Interviewer: The site mixes polar loops and exposed backbone with greasy side chains, so a binder must cover the grease without stranding hydrogen-bonding groups. The target is an endonuclease from the Parcubacteria group, possibly just one domain: MAVIGGKATSPKAARGVSGIRKDIDDETCFYSRWEANIARVFNFERIAWVHQPQRFSLGSHTYTPDFFLPDRGVYVEVKNYWNAYSLERDTKFRALYPNIPLRVISKKEYMKLQSLYAKDIKNWEYINSDWPESV

The starting nanobody is: QVQLVESGGGLVQAGGSLRLSCAASGFTVKGQAMAWYRQAPGKEREWVAAINYDGSKKKYADSVKGRFTISRDNAKNTVYLQMNSLKPEDTAVYYCYVVLESPYWGQGTQVTVSA

This is the structural model for those sequences.
């Protein structure tokens, strides 16, 4: 078990694996490989980012987007899949905060970014949903 | 009404230090992400530093890393930017920023760093 990378488990158990990725920065603990890879894209393109930047009230509970991009004034959510809960949360956020830009990177857009960047980013992490890259 | 008022700017020689303050009213800075931006004459406004909602994460533009520190004092409802080892290229108007239901900006405070 590496001192870095947090709660890393076996490669097959690594879906949603949280942990620090020192190639990205020294202190941010990412919840998933997709979040980490998106931060790698931001670093590759020299786009500044703040992880878990702001908590927004949705009434009885809160929502924290994955990133804020301060040079672009936009929040970013990385979303592996949509379910009824996450669709309701997204709808409620947009209704309550119509003046706050939120970009969702869904599976389709993520896979496009992967095709564009993965071979140029040395530490790109693959997930088993497409290929068991890290078995 | 939401208001952000920056202070603490001024003229300082290169290598010197300043501390900027952003006094907030109309909302509580506790639990809010806050940021500093700056704009030099004839240039676009650029991001300088940010602190997330609980203060656990602080981020800085590459040009100021290691020299500037953002902090928050919830009791005083104030956000600070400690600026050390100042350079002439740090000369700009510095703005405080918060996102509530919409983005809000302060009026700015001038920082001038002489060679």
């Amino acid at each position: 078990m590496a001192v870095i990378g947090g709660k890393a488990t076996s490669p097959k158990a690594a879906r949603g694996v949280s942990g620090i990725r020192k190639d990205i920065d020294d202190e941010t603990c990412f919840y998933s490989r997709w979040e980490a890879n998106i931060a790698r894209v931001f670093n590759f393109e020299r786009i500044a980012w703040v992880h878990q930047p702001q908590r927004f009230s949705l009434g009885s509970h809160t929502y924290t987007p994955d990133f804020f991009l301060p040079d672009r004034g936009v929040y970013v959510e990385v979303k592996n899949y949509w379910n009824a809960y996450s669709l309701e949360r997204d709808t409620k956020f947009r209704a309550l905060y119509p003046n706050i830009p939120l970009r969702v990177i869904s599976k389709k857009e993520y896979m496009k970014l992967q095709s564009l960047y993965a071979k140029d980013i040395k530490n790109w992490e693959y997930i088993n949903s497409d290929w068991p890259e890290s078995v | 009404q939401v208001q952000l008022v920056e202070s603490g700017g001024g003229l300082v020689q290169a290598g010197g230090s300043l501390r900027l303050s952003c006094a907030a009213s109309g909302f509580t800075v506790k639990g809010q992400a806050m940021a500093w931006y700056r704009q030099a004459p004839g240039k676009e406004r650029e991001w300088v530093a940010a602190i997330n909602y609980d203060g656990s994460k602080k981020k800085y533009a590459d040009s100021v890393k290691g020299r500037f520190t953002i902090s928050r004092d919830n009791a005083k409802n104030t956000v600070y930017l400690q600026m050390n080892s100042l350079k002439p290229e740090d000369t700009a108007v510095y703005y405080c920023y918060v996102v509530l239901e919409s983005p809000y900006w302060g009026q700015g405070t001038q920082v001038t760093v002489s060679a």

How should I read the comparisons?

Designer: Every structure here, and every gain, loss or tie, is computed rather than measured. Each variant is built on the running best and compared with it. Numbering is sequential along each chain, not by an antibody scheme.

Interviewer: What about Gln32→Met in CDR1 with Pro103→Asn in CDR3?

Designer: Gln32 hydrogen-bonds to target Gln54, while Pro103 grazes target Asn99. The variant ranks far worse. Both replacements make only glancing contact. Losing the hydrogen bond may matter, though so could removing proline's constraint on the loop.

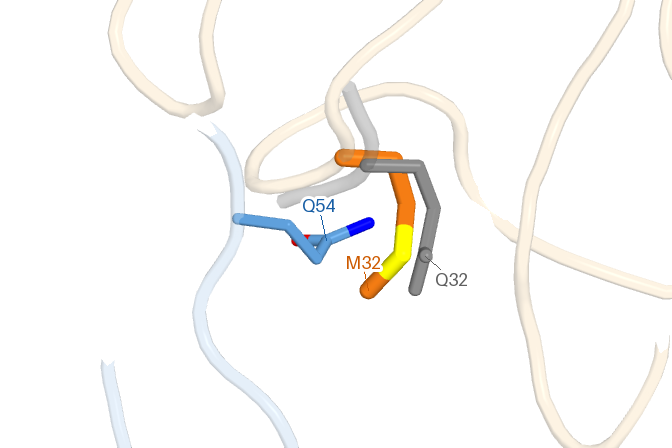
Gln32→Met beside target Gln54, with the old side chain gray, the new one orange and target residues blue. Each close-up shows one of several predicted models, with close polar atoms joined by dashes; the description keeps to bonds found in a majority of the models.

Interviewer: And Tyr53→Ser with Lys57→Leu, in CDR2?

Designer: Tyr53 pairs backbones with target Pro53, lies against Gln54 and Arg55, and hydrogen-bonds to that arginine. Lys57 rests on target His51. This scores far below the start. No reliable binding arrangement emerges, so there are no new contacts to interpret.

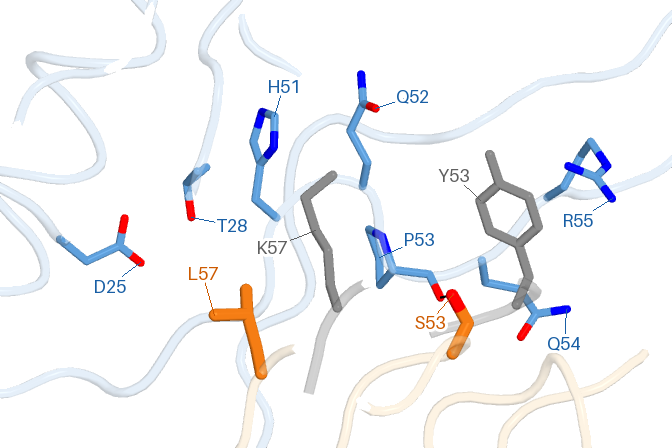
Tyr53→Ser and Lys57→Leu near target His51, Pro53, Gln54 and Arg55.

Interviewer: What does Ala33→Leu do?

Designer: Ala33, in CDR1, touches target Gln54 and makes a backbone hydrogen bond to it. The variant is predicted to bind far better and becomes the running best. That bond goes, but leucine reaches target Val50, Pro53 and Phe68 as well as Gln54, and binder Tyr97 now meets Phe68. Leucine probably fills a hydrophobic hollow that alanine leaves open.

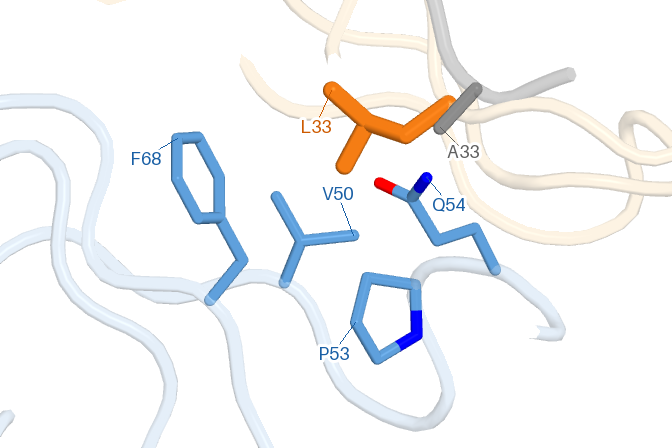
Ala33→Leu among target Val50, Pro53, Gln54 and Phe68.

Interviewer: How about binder Tyr53→Asn with Tyr97→Phe?

Designer: Tyr53 now lies along the target from Gln52 to Arg55, and binder Tyr97, in CDR3, sits against target Phe68. The pair is inferior by the score. Phenylalanine keeps the Phe68 contact, while asparagine keeps the backbone pairing but misses Gln52 and Arg55. That reduced coverage is a plausible cause.

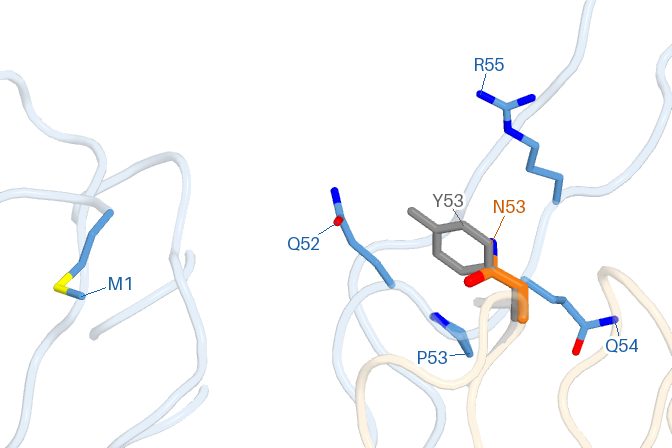
Tyr53→Asn beside target Gln52, Pro53, Gln54 and Arg55.

Interviewer: And Leu33→Tyr?

Designer: Leu33 nestles among target Val50, Pro53, Gln54 and Phe68. The variant ranks worse. Tyrosine touches the same residues and adds a backbone hydrogen bond to Gln54, so contacts don't explain it. A rigid ring may fit the hollow less comfortably.

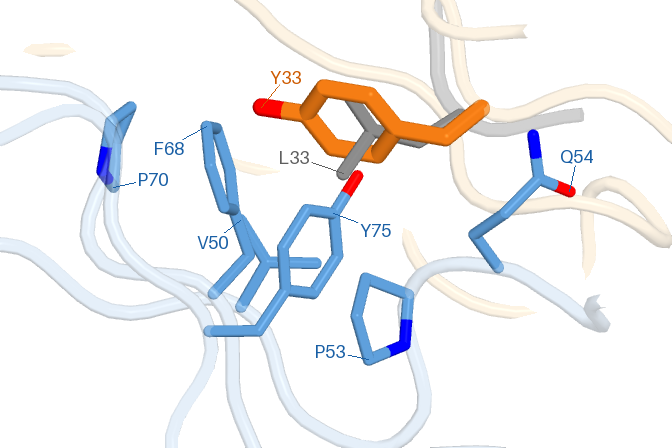
Leu33→Tyr with target Val50, Pro53, Gln54 and Phe68.

Interviewer: What happens with Lys59→Gly in CDR2?

Designer: Lys59 hydrogen-bonds to the backbone of target Trp49 and leans on Val50. The mutant scores far below the running best. Glycine makes no lasting contact, and binder Val99 loses target Phe56. Lysine likely contributes both its amine and its hydrocarbon stem, and glycine may also loosen the backbone.

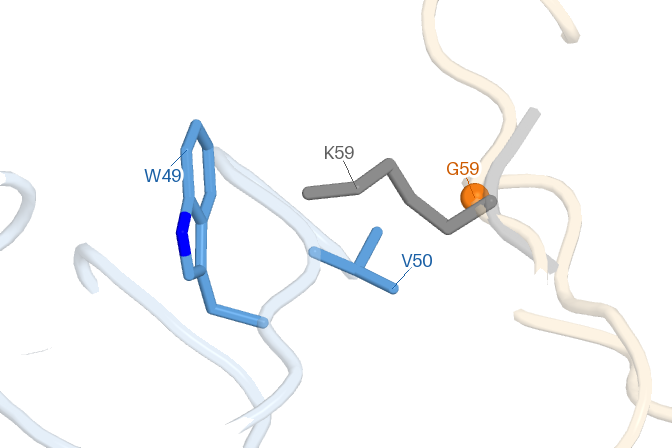
Lys59→Gly beside target Trp49 and Val50.

Interviewer: And Tyr53→Gln with Ser102→Pro?

Designer: Tyr53 covers target Gln52 through Arg55; Ser102, in CDR3, skims target Asn99 and Ile100. Predicted binding is worse. Glutamine hydrogen-bonds to Arg55's backbone, and proline and binder Glu101 engage target Asn99. However, binder Tyr97 and Val99 lose target Phe68 and Phe56, so the new contacts may not repay the lost hydrophobic ones.

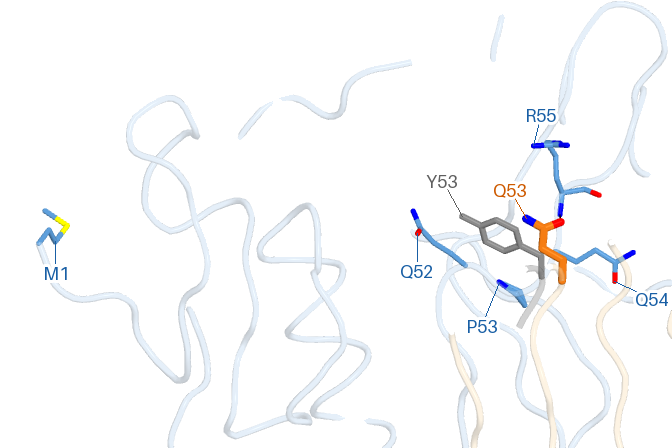
Tyr53→Gln near target Gln52, Pro53, Gln54 and Arg55.

Interviewer: What of Lys59→Met with Leu100→Phe?

Designer: Lys59 holds target Trp49 and Val50, while CDR3's Leu100 only brushes target Phe56, Tyr97 and Ile100. The variant is far inferior by the score. Methionine touches Trp49 and Val50 but cannot donate lysine's hydrogen bond, and phenylalanine stays peripheral. That suggests the amine matters, although backbone bonds to target Gln54 also rearrange.

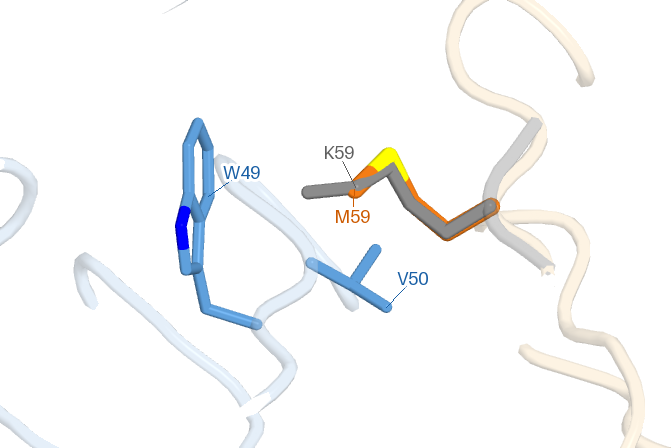
Lys59→Met beside target Trp49 and Val50.

Interviewer: And Leu33→Ile with Tyr53→Phe?

Designer: Leu33 occupies the hollow by target Phe68, and Tyr53 spans target Gln52 to Arg55. Together the mutations rank far worse. Isoleucine keeps leucine's partners, but phenylalanine retains only the Pro53 backbone pairing and Gln54 contact. Either the missing hydroxyl or isoleucine's branching near the backbone could disturb the fit.

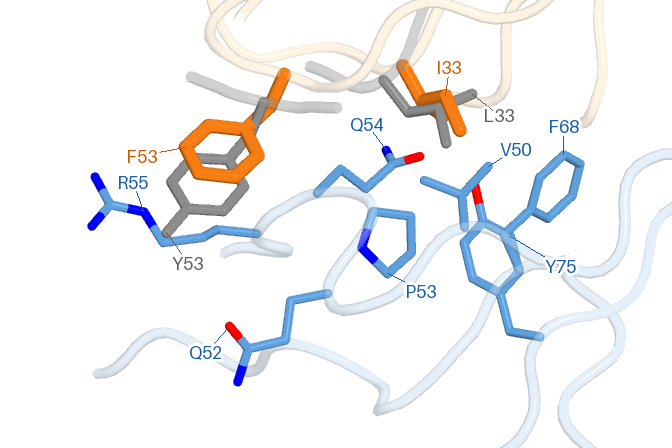
Leu33→Ile and Tyr53→Phe with target Val50, Gln52 through Arg55, and Phe68.

Interviewer: How do Gly31→Asn and Gln32→Tyr fare in CDR1?

Designer: In the running best, both old residues merely graze the target around Gln54 and Arg55. This variant scores above it and takes its place. Asn31 pairs backbones with target Arg55, adds another hydrogen bond and rests against it, while Tyr32 stays marginal. Asparagine looks like the contributor, but neither mutation appears alone.

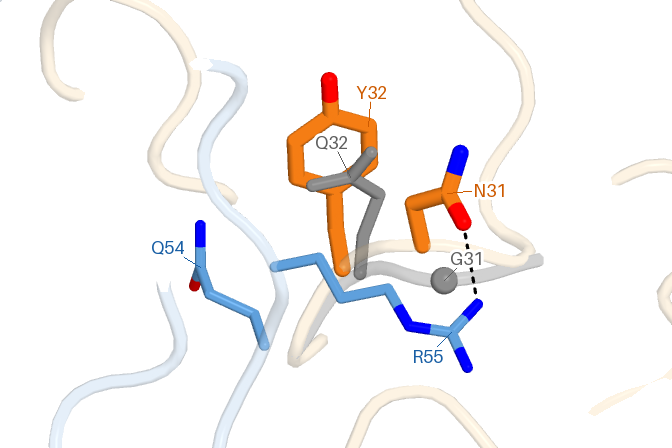
Gly31→Asn and Gln32→Tyr beside target Gln54 and Arg55.

Interviewer: What about Leu33→Lys with Tyr53→Leu?

Designer: Leu33 sits in its hollow; Tyr53 pairs with target Pro53 and covers Gln54 and Arg55. The variant is predicted to bind far worse, and the model finds no convincing placement for it. Burying a charge beside target Val50 and Phe68 would be costly, though that is only an inference.

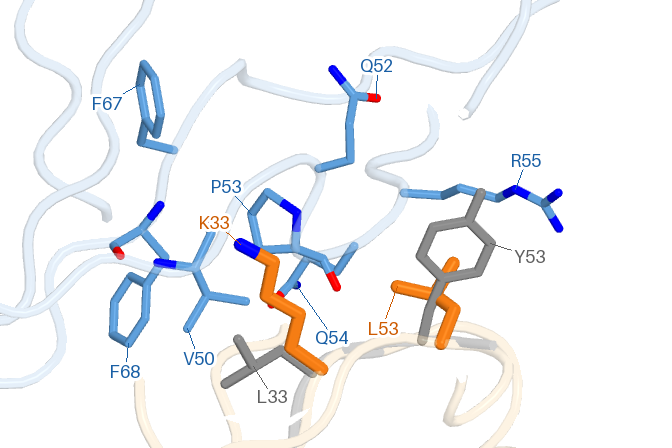
Leu33→Lys and Tyr53→Leu, laid onto the earlier design's pose, near target Val50, Pro53, Gln54, Arg55 and Phe68.

Interviewer: And Tyr32→Gln with Leu33→Phe?

Designer: Tyr32 lightly touches target Pro53 through Arg55, next to Leu33 in the hollow. This ranks worse. Glutamine remains marginal and phenylalanine keeps leucine's partners, adding a backbone bond to target Gln54. But binder Asn31, Asn52 and Val99 each lose a backbone hydrogen bond, perhaps because the ring displaces neighboring loops.

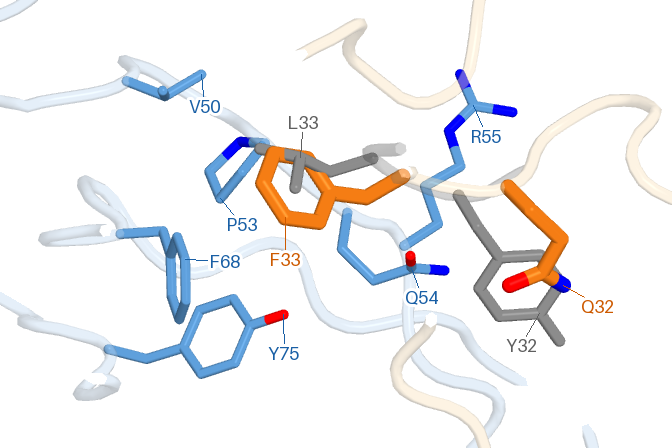
Leu33→Phe and Tyr32→Gln near target Val50, Pro53, Gln54, Arg55 and Phe68.

Interviewer: What about binder Asp54→Asn with Glu101→Ser?

Designer: Asp54, in CDR2, has no consistent partner, and Glu101, in CDR3, lies against target Tyr97. The variant scores about level, so the running best stays. Asparagine also finds no partner, and serine just skims target Tyr97, Asn99 and Ile100. Neither negative charge seems essential.

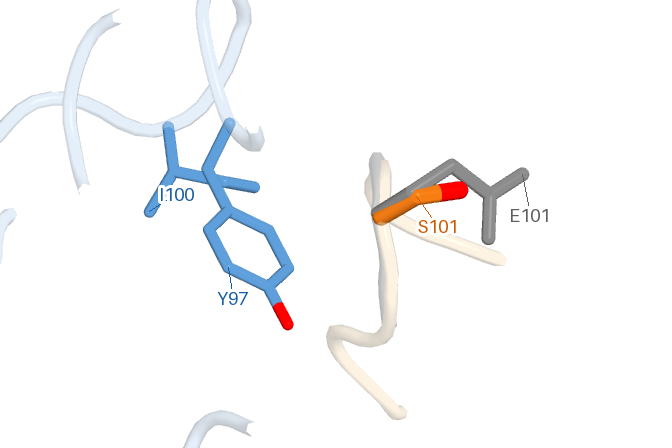
Glu101→Ser beside target Tyr97 and Ile100.

Interviewer: And Tyr53→Ile with Glu101→Gln?

Designer: Tyr53 lines target Pro53 through Arg55, and Glu101 meets target Tyr97. The result is far inferior by the score. Glutamine preserves its contact, but isoleucine keeps only Gln54. Its backbone pairing disappears, as do backbone bonds from binder Asn31 and Asn52. Isoleucine's branching may push the loop out of register.

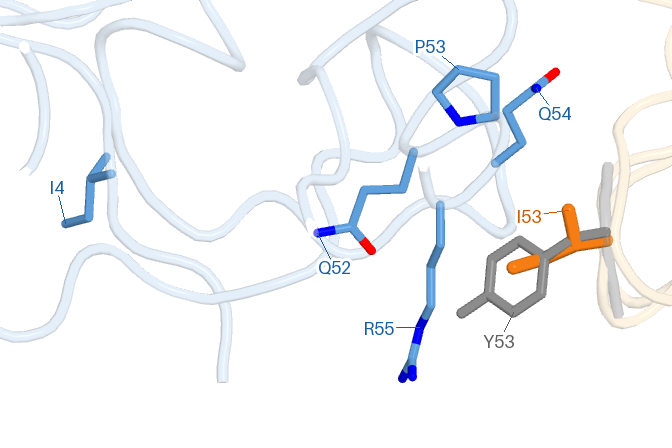
Tyr53→Ile near target Gln52, Pro53, Gln54 and Arg55.

Interviewer: How does Tyr53→Leu do with Glu101→Met?

Designer: The old contacts are again target Pro53 through Arg55, and target Tyr97. It scores below the running best. Both replacements keep those contacts, yet binder Leu33 loses target Gln54, and binder Asn52 its bond to Gln52's backbone. Leucine may support its neighbors less well than tyrosine does.

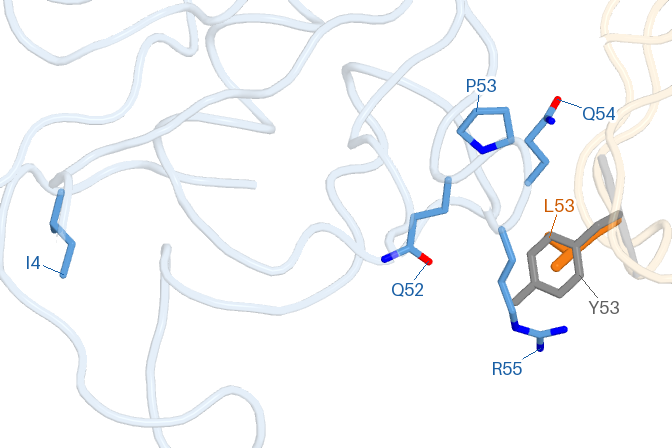
Tyr53→Leu near target Gln52, Pro53, Gln54 and Arg55.

Interviewer: And Tyr53→Trp with Lys57→Asn?

Designer: Tyr53 runs along that same stretch, and Lys57 rests on target His51. This variant ranks better and becomes the running best. Tryptophan retains tyrosine's contacts, while asparagine stays against His51 and hydrogen-bonds to its backbone and to target Thr28. Binder Asn52 also bonds to His51's backbone, Tyr32 settles against target Gln54, and Lys59 forms a salt bridge with target Asp25. A broad ring and a short amide may seat CDR2 more snugly, but their contributions can't be separated.

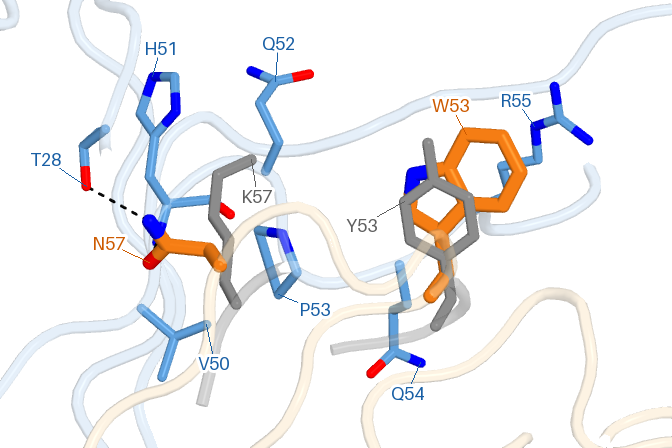
Tyr53→Trp and Lys57→Asn with target Thr28, His51, Pro53, Gln54 and Arg55.

Interviewer: Which design is best overall?

Designer: That one, carrying Gly31→Asn, Gln32→Tyr, Ala33→Leu, Tyr53→Trp and Lys57→Asn. It ranks far better than the start, and its interface is predicted with confidence. Its sequence is: QVQLVESGGGLVQAGGSLRLSCAASGFTVKNYLMAWYRQAPGKEREWVAAINWDGSNKKYADSVKGRFTISRDNAKNTVYLQMNSLKPEDTAVYYCYVVLESPYWGQGTQVTVSA

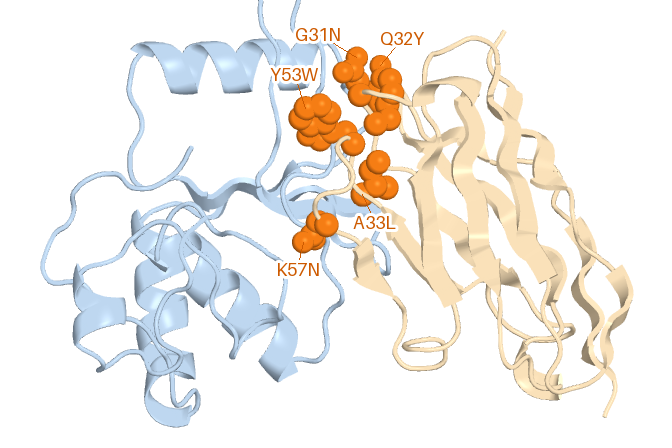
The whole final complex, with the target pale blue, the binder pale orange and side chains that differ from the start as orange spheres.

Interviewer: What does this target want from a binder?

Designer: The predictions favor a medium-sized hydrophobic side chain, leucine, at binder position 33, against target Val50, Pro53 and Phe68. They favor keeping Lys59 near target Trp49 and Asp25. Along the target's His51 to Arg55 loop, they favor asparagines at binder positions 31, 52 and 57 for hydrogen bonding, and tryptophan or tyrosine at 53 with its backbone pairing intact. Binder Tyr37 and Trp47 cover target Pro70, while binder Tyr97 and Val99 meet target Phe68 and Ile100, respectively. Binder positions 54 and 101 look more tolerant.

The predictions disfavor rings or charge at binder position 33, removing the amine at 59, and small, aliphatic or hydroxyl-stripped substitutes for the tyrosine at 53. Only Ala33→Leu, Leu33→Tyr and Lys59→Gly are assessed singly, so preferences drawn from the paired mutations are more tentative.